The binder covers a patch of a thioesterase-like superfamily protein from Neisseria musculi, made up of an exposed strand edge, a neighboring helix and the loops around them. The binder, an 83-residue minibinder, lays its first helix and fourth strand across this surface.

Target sequence: MTRIPIRNYHLDGYGHVNNARYLEFFEEARWNFFGQHRLLPLPEGIILVVARIDIRYLSAAREGQTLAVDTRVRAASERRVMLEQTARCAENGRAAAQAAVTLASVCAESGAAADLPFEFAALLSRQLYRQPAAQACADNKTI

Starting binder: RRRRSATVKLYAKVRRDGDLLVARVFAENDAGDIFFLGDAAFPASDPARLEPAIIRIFRAFAERNFEFSNPPGLTVTIDVELN

Folding the sequences together gives this model.
Amino acid sequence: MTRIPIRNYHLDGYGHVNNARYLEFFEEARWNFFGQHRLLPLPEGIILVVARIDIRYLSAAREGQTLAVDTRVRAASERRVMLEQTARCAENGRAAAQAAVTLASVCAESGAAADLPFEFAALLSRQLYRQPAAQACADNKTI
Amino acid sequence: RRRRSATVKLYAKVRRDGDLLVARVFAENDAGDIFFLGDAAFPASDPARLEPAIIRIFRAFAERNFEFSNPPGLTVTIDVELN
């Protein structure tokens, strides 16, 4: 859980958080999540780069509010980490934004696709086991 | 009757130019129109700058286009093409 106090510089001209700021909040929350779960430093020679973000904007946040950002692992493979992130207003419980984030594992020097070491993927999978994110994949059996 | 949600697709095309990575960011609206939003260059040795660069370009776009700065109902997809 990452908590972000909303400041004046986050706001657009209507007193609400600029939509692009949520992407910054989600990036900060991903680094905090990795640190909190002892996933940092990343494996030698590996970086995770954004390959895709699908974000929905659900309600506006305002100066003086605090966003609580939750990060959950939805899936992990040799080359992808898929996360679900939700920013909620701590004061009223309303979801402000929700994102599905796909990170790609690449070689830090070349930028080419690179496999995640087994130990790192196993650490990510332990986070899957503890969260309802696995229920979002429940429909695999209906194919 | 009025729609309550909109979808915007952002595409970041990344290429190497010598010692630099150059990210070019485009938007596609529901009608299929494509707009160039901007670009950024950063050291190829520091690819972690890619996401902040895309975000900065989107923020500038959202500030110029009020309807993208004011939820709710907006959905944005950001696809990054690495090459």

All structures and binding outcomes here come from computation, with no experimental measurement behind them. Each mutant is compared with the parent sequence, the best design up to that point.

## E51H and D79W

Problem: Binder E51, on the first helix, forms a salt bridge with target R30 and touches V50 and the like-charged E27. Binder D79, on the fourth strand, pairs with target R52. What do E51H and D79W do together?

Solution: The mutant underperforms in silico and is set aside. H51 touches target V50 and I53, W79 leans on R52, and binder V80 loses its packing. Giving up both salt bridges probably hurts, though the two effects cannot be separated.

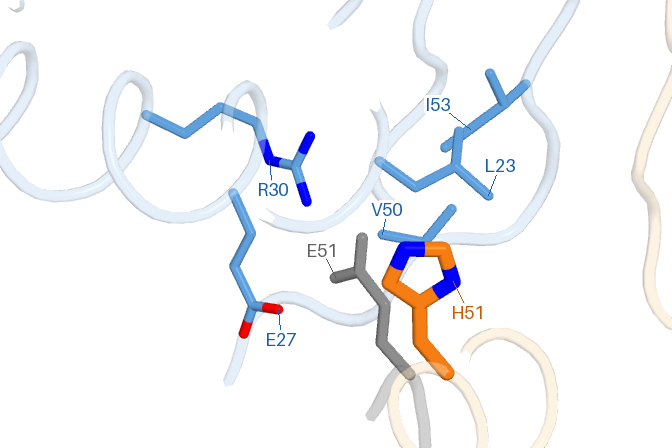
E51H, with the old side chain gray, the new one orange, and target residues including E27, R30 and V50 blue. Dashes in these pictures mark polar contacts in a single prediction; the text counts only contacts that most of the models share.

## I78V

Problem: Binder I78, on the fourth strand, touches target L23 and I53 and shares a backbone hydrogen bond with I53. How does I78V fare?

Solution: It is predicted to bind more weakly. Valine keeps both I53 contacts but, one carbon shorter, misses L23, which likely leaves this hydrophobic spot underfilled.

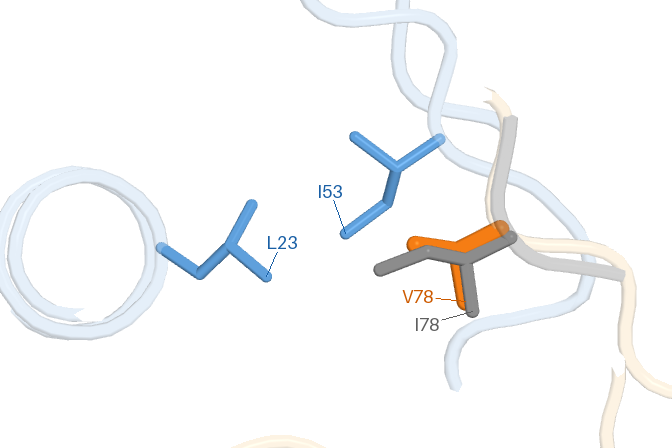
I78V beside target L23 and I53.

## E51K

Problem: Binder E51 sits near both the target's acidic E27 and its salt-bridge partner, R30. What follows from reversing the charge with E51K?

Solution: The mutation is computed to be strongly unfavorable, and no reliable bound arrangement emerges. Lysine might suit E27, but the lost bridge and repulsion from R30 appear to matter more.

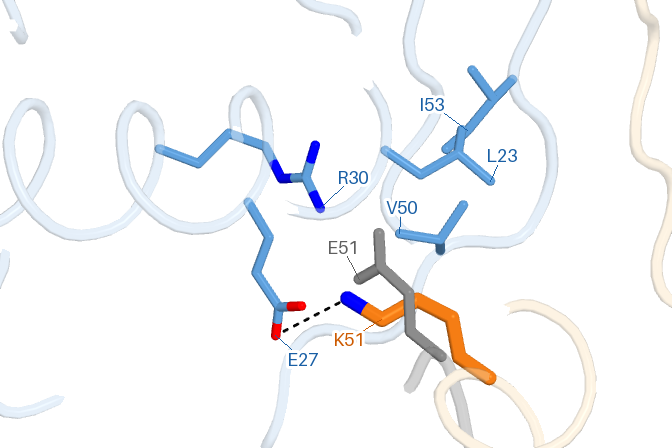
E51K with target E27, R30 and V50.

## P71W and V80E

Problem: Binder P71, in a loop, rests against target Y57 and A60. Binder V80, on the fourth strand, touches target V50 and A51, with a backbone hydrogen bond to A51. What comes of P71W with V80E?

Solution: The pair underperforms badly in silico, leaving the binder's placement uncertain. Tryptophan may crowd the loop, or glutamate may put a charge against nonpolar neighbors; either could be responsible.

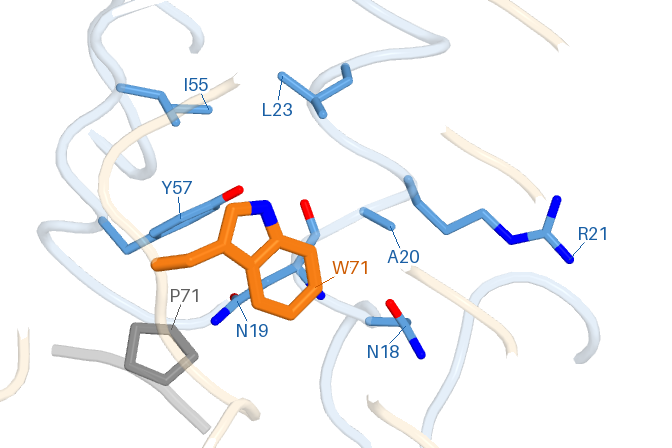
P71W, overlaid on the parent's pose, near target N19, A20 and Y57.

## D79R

Problem: Binder D79 forms a salt bridge with R52 on the target's strand. What is the effect of D79R?

Solution: Weaker binding is predicted. Arginine finds no lasting partner, and binder V80 loses touch with target V50. As with tryptophan here, the bridge is gone, suggesting that R52 is best met by an acid.

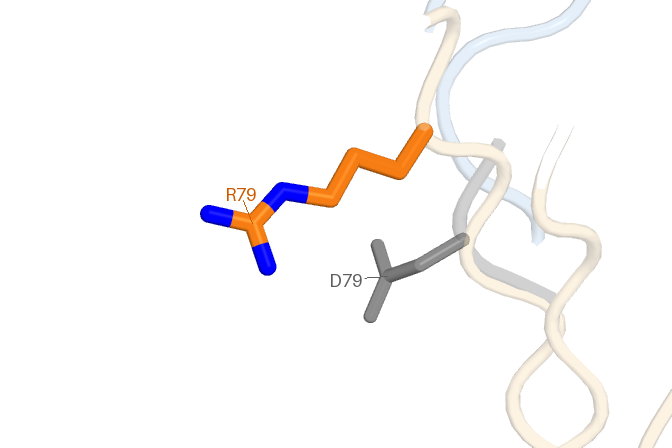
D79R, with the old binder overlaid on the new pose and no target residue close enough to draw.

## S69P

Problem: Binder loop residue S69 only grazes target D12 and N19. Does S69P make a difference?

Solution: The mutation is computed to be roughly neutral and is not kept. Proline brushes the same residues, while binder F68 loses its backbone hydrogen bond to target N19, apparently at little cost.

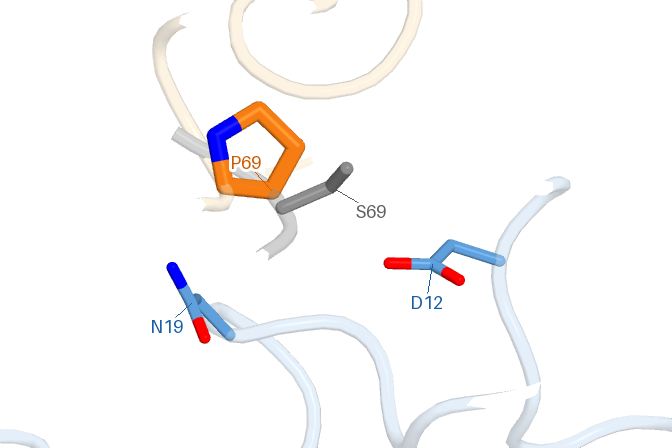
S69P near target D12 and N19.

## L74Y

Problem: On the fourth strand, binder L74 lies against target Y57 and pairs with its backbone. How does the aromatic substitution L74Y compare?

Solution: This mutant underperforms in silico. Tyrosine retains both interactions, so the contacts do not explain the decline.

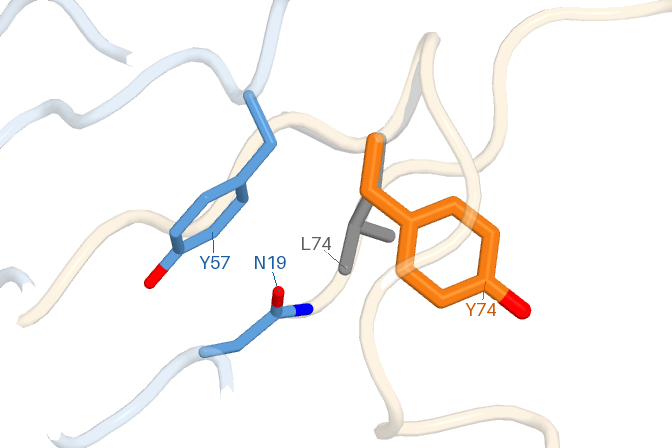
L74Y with target N19 and Y57.

## P47L

Problem: Binder P47, on the first helix, touches target I47. What does P47L bring?

Solution: The mutant is predicted to bind more tightly and becomes the parent sequence. Leucine keeps the contact with target I47 and adds V49. Its longer nonpolar side chain plausibly covers more of this hydrophobic patch.

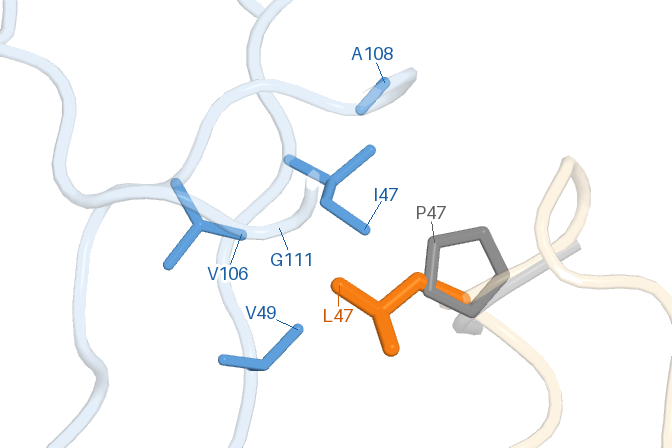
P47L among target I47, V49, V106 and A108.

## E51K and R59K

Problem: Binder E51 pairs with target R30. Along the same helix, binder R59 forms a salt bridge with target E24, hydrogen-bonds to N18, and touches A20 and the like-charged R21. What happens with E51K plus R59K?

Solution: The combination is computed to be highly unfavorable, with no dependable docking. E51K did as much alone, so this says little about lysine at binder position 59.

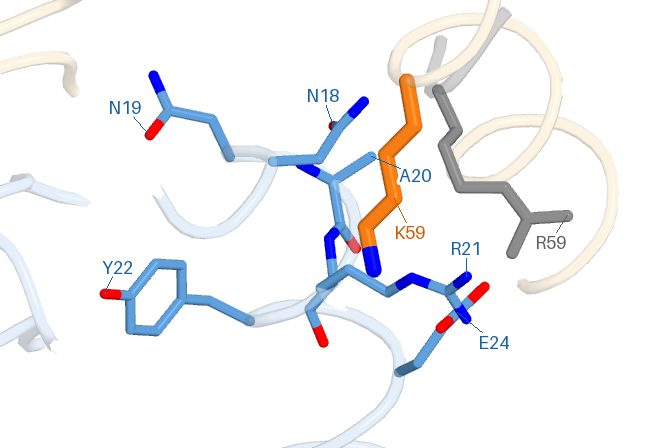
R59K, overlaid on the parent's pose, near target N18, R21 and E24.

## E51S and F66T

Problem: Binder E51 bridges to target R30, while binder F66, in the loop, rests on target Y14 and makes a backbone hydrogen bond to it. How do E51S and F66T fare together?

Solution: Much weaker binding is predicted. S51 hydrogen-bonds to the backbone of target V50, T66 makes no lasting contact, and the binder shifts, drawing its F58 away from target N19 and L23. New contacts form elsewhere but seemingly cannot replace the salt bridge and aromatic packing lost together.

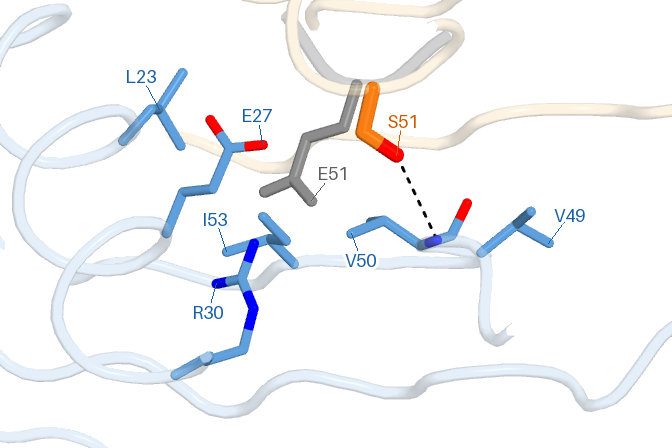
E51S with target E27, R30 and V50.

## V76N

Problem: Binder V76, on the fourth strand, touches target I55 and Y57 and pairs with the I55 backbone. What does V76N do?

Solution: It underperforms by a wide margin in silico. Asparagine keeps the backbone bond and the Y57 contact but no longer packs against I55. A polar amide is probably costly to bury here, and it suits a strand less well than valine.

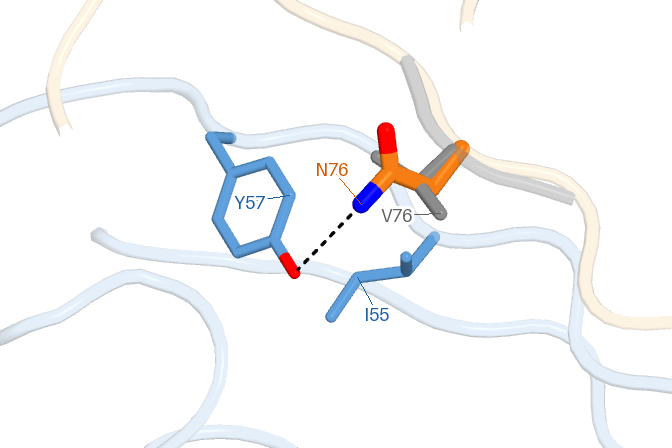
V76N beside target I55 and Y57.

## F58Y

Problem: From the first helix, binder F58 contacts target N19, A20 and L23. What is the result of adding a hydroxyl through F58Y?

Solution: Predicted binding is essentially unchanged, and the parent sequence stays. Tyrosine loses N19 but holds A20 and L23, suggesting that the shared six-membered ring does the useful work.

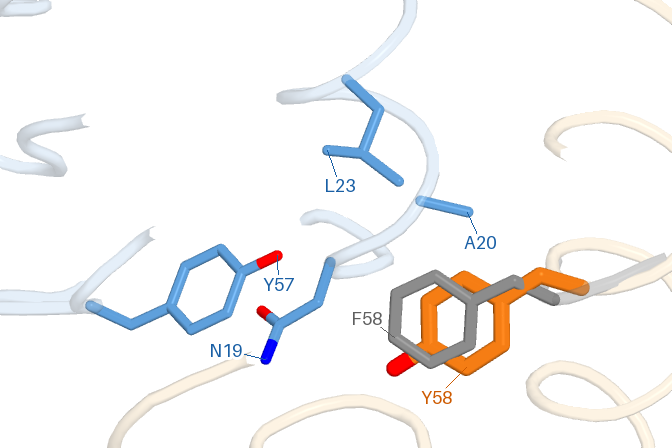
F58Y with target N19, A20 and L23.

## P52S and F58H

Problem: Binder P52, on the first helix, skims target E27, and binder F58 covers target N19, A20 and L23. What do P52S and F58H change?

Solution: Together they are computed to be unfavorable. Serine still skims E27, H58 retains only A20, and the backbone pairing with the target's strand rearranges. The smaller, more polar ring may cover L23 poorly, but P52S could also contribute.

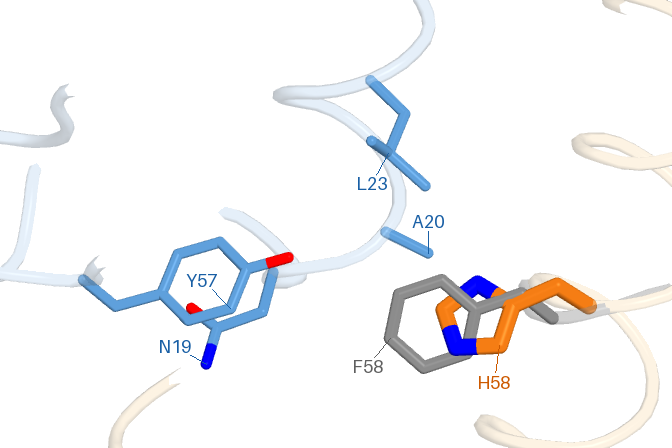
F58H near target N19, A20 and L23.

## L20R

Problem: Binder L20, on the second strand, has no persistent contact with the target. Does L20R matter?

Solution: The mutant performs about level in silico and is not adopted. Arginine also stays clear of the target, which may explain the tolerance, although binder R59 and F66 each lose a contact.

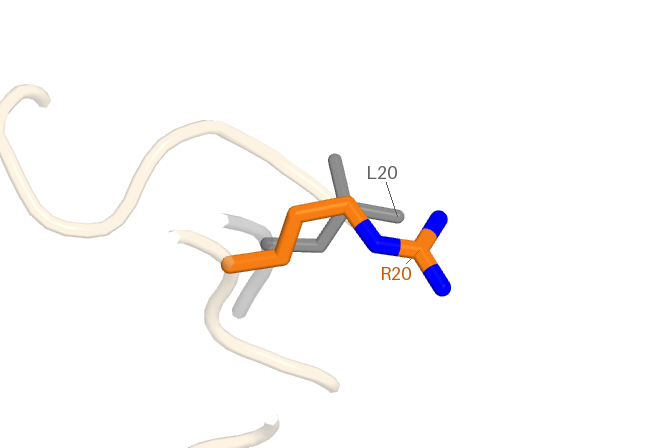
L20R, with no target residue near enough to draw.

## L47K and L74M

Problem: Binder L47 touches target I47 and V49, and binder L74 lies along target Y57. How does L47K with L74M perform?

Solution: The pair is predicted to bind more weakly. K47 trades its hydrophobic partners for a hydrogen bond to the backbone of target G111, while M74 keeps leucine's contacts. That makes lysine the likelier cause, though L74Y also kept its contacts and still underperformed.

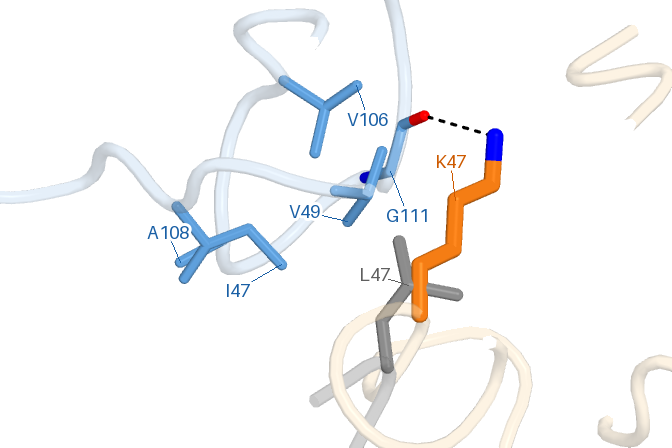
L47K with target I47, V49 and G111.

## L47P and P72V

Problem: Binder L47 contacts target I47 and V49, while binder loop residue P72 lightly brushes target Y57, L58 and S59. What comes of L47P with P72V?

Solution: The net effect is computed to be about neutral, so the parent sequence stands. P47 loses target V49, and V72 settles against target L58, S59 and A60. Since leucine outperformed proline at position 47, valine may be offsetting a loss.

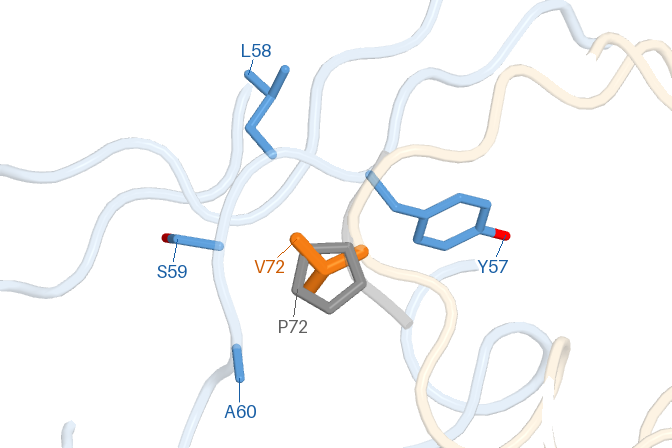
P72V beside target L58, S59 and A60.

## S69I

Problem: In the current parent sequence, binder S69 hydrogen-bonds to target D12, touches Y14 and makes a backbone hydrogen bond with N19. What does S69I do?

Solution: Predicted binding hardly moves, and the mutation is dropped. Isoleucine gives up D12 and Y14 but keeps the N19 bond and packs against that residue. With proline also tolerated, this position seems undemanding.

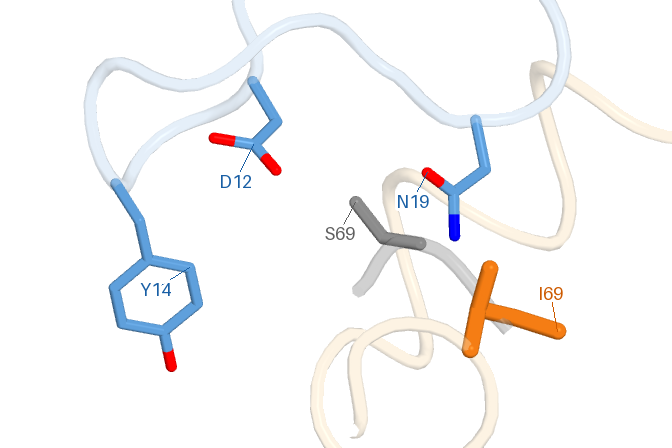
S69I with target D12, Y14 and N19.

## A23V

Problem: Binder A23 sits on the second strand without a regular target contact. How does A23V fare?

Solution: It outperforms the parent sequence in silico and is carried forward. Valine makes no lasting contact either, and binder L47 loses target V49, so the contacts offer no explanation. Valine's preference for strands might steady the binder's fold.

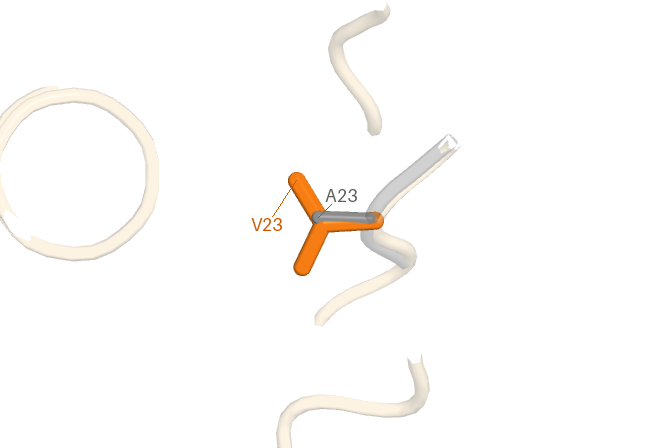
A23V, with no target residue within drawing range.

## Y11I and P72T

Problem: Binder Y11, on the first strand, has no sustained target contact, and binder P72 just grazes target Y57. What do Y11I and P72T do together?

Solution: The pair is computed to be favorable, and both mutations are kept. I11 stays off the target, while T72 meets target L58 and S59. Binder P71 gains target H16, N70 swaps its bond to H16 for one to N19, and V76 loses its packing against target I55. A better-seated loop is plausible, but Y11I may contribute through the fold.

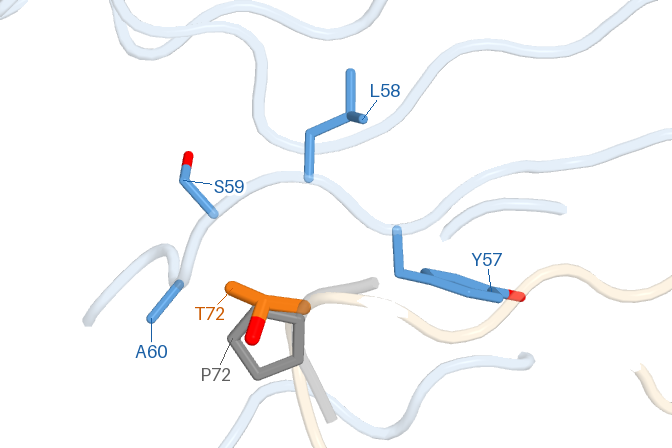
P72T near target Y57, L58 and S59.

## What the target wants

The best design overall carries Y11I, A23V, P47L and P72T. It is predicted to bind much more tightly than the starting binder, with a confidently modelled interface.

Final binder: RRRRSATVKLIAKVRRDGDLLVVRVFAENDAGDIFFLGDAAFPASDLARLEPAIIRIFRAFAERNFEFSNPTGLTVTIDVELN

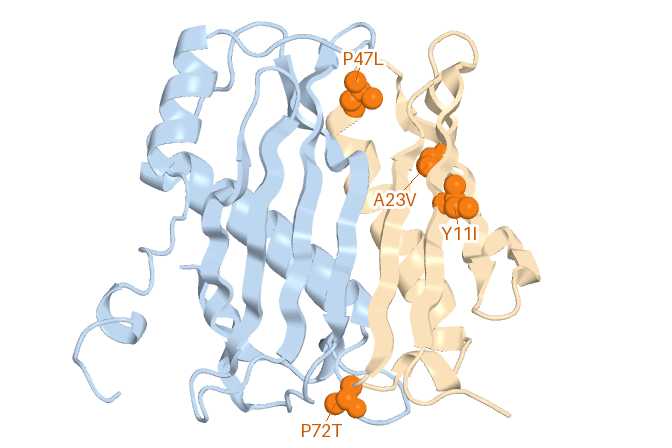
The final complex, with the target pale blue, the binder pale orange and the side chains that differ from the start as orange spheres.

The predictions favor a binder strand, residues 73 to 80, that pairs with the target's backbone from A51 to Y57. Along it they prefer leucine at 74, nonpolar valine at 76, isoleucine over valine at 78, and an acid at 79 facing target R52.

On the binder's helix, they favor leucine at 47 near target I47, glutamate at 51 facing target R30, and phenylalanine or tyrosine at 58 over target A20 and L23. Binder R59 pairs with target E24 and binder F66 rests on target Y14, though neither is tested alone. Threonine or valine at binder position 72 reaches target L58 and S59 and may help, as may valine at 23, away from the interface.

Above all, the predictions argue against a positive charge at binder position 51 or 79 and a polar side chain at 76.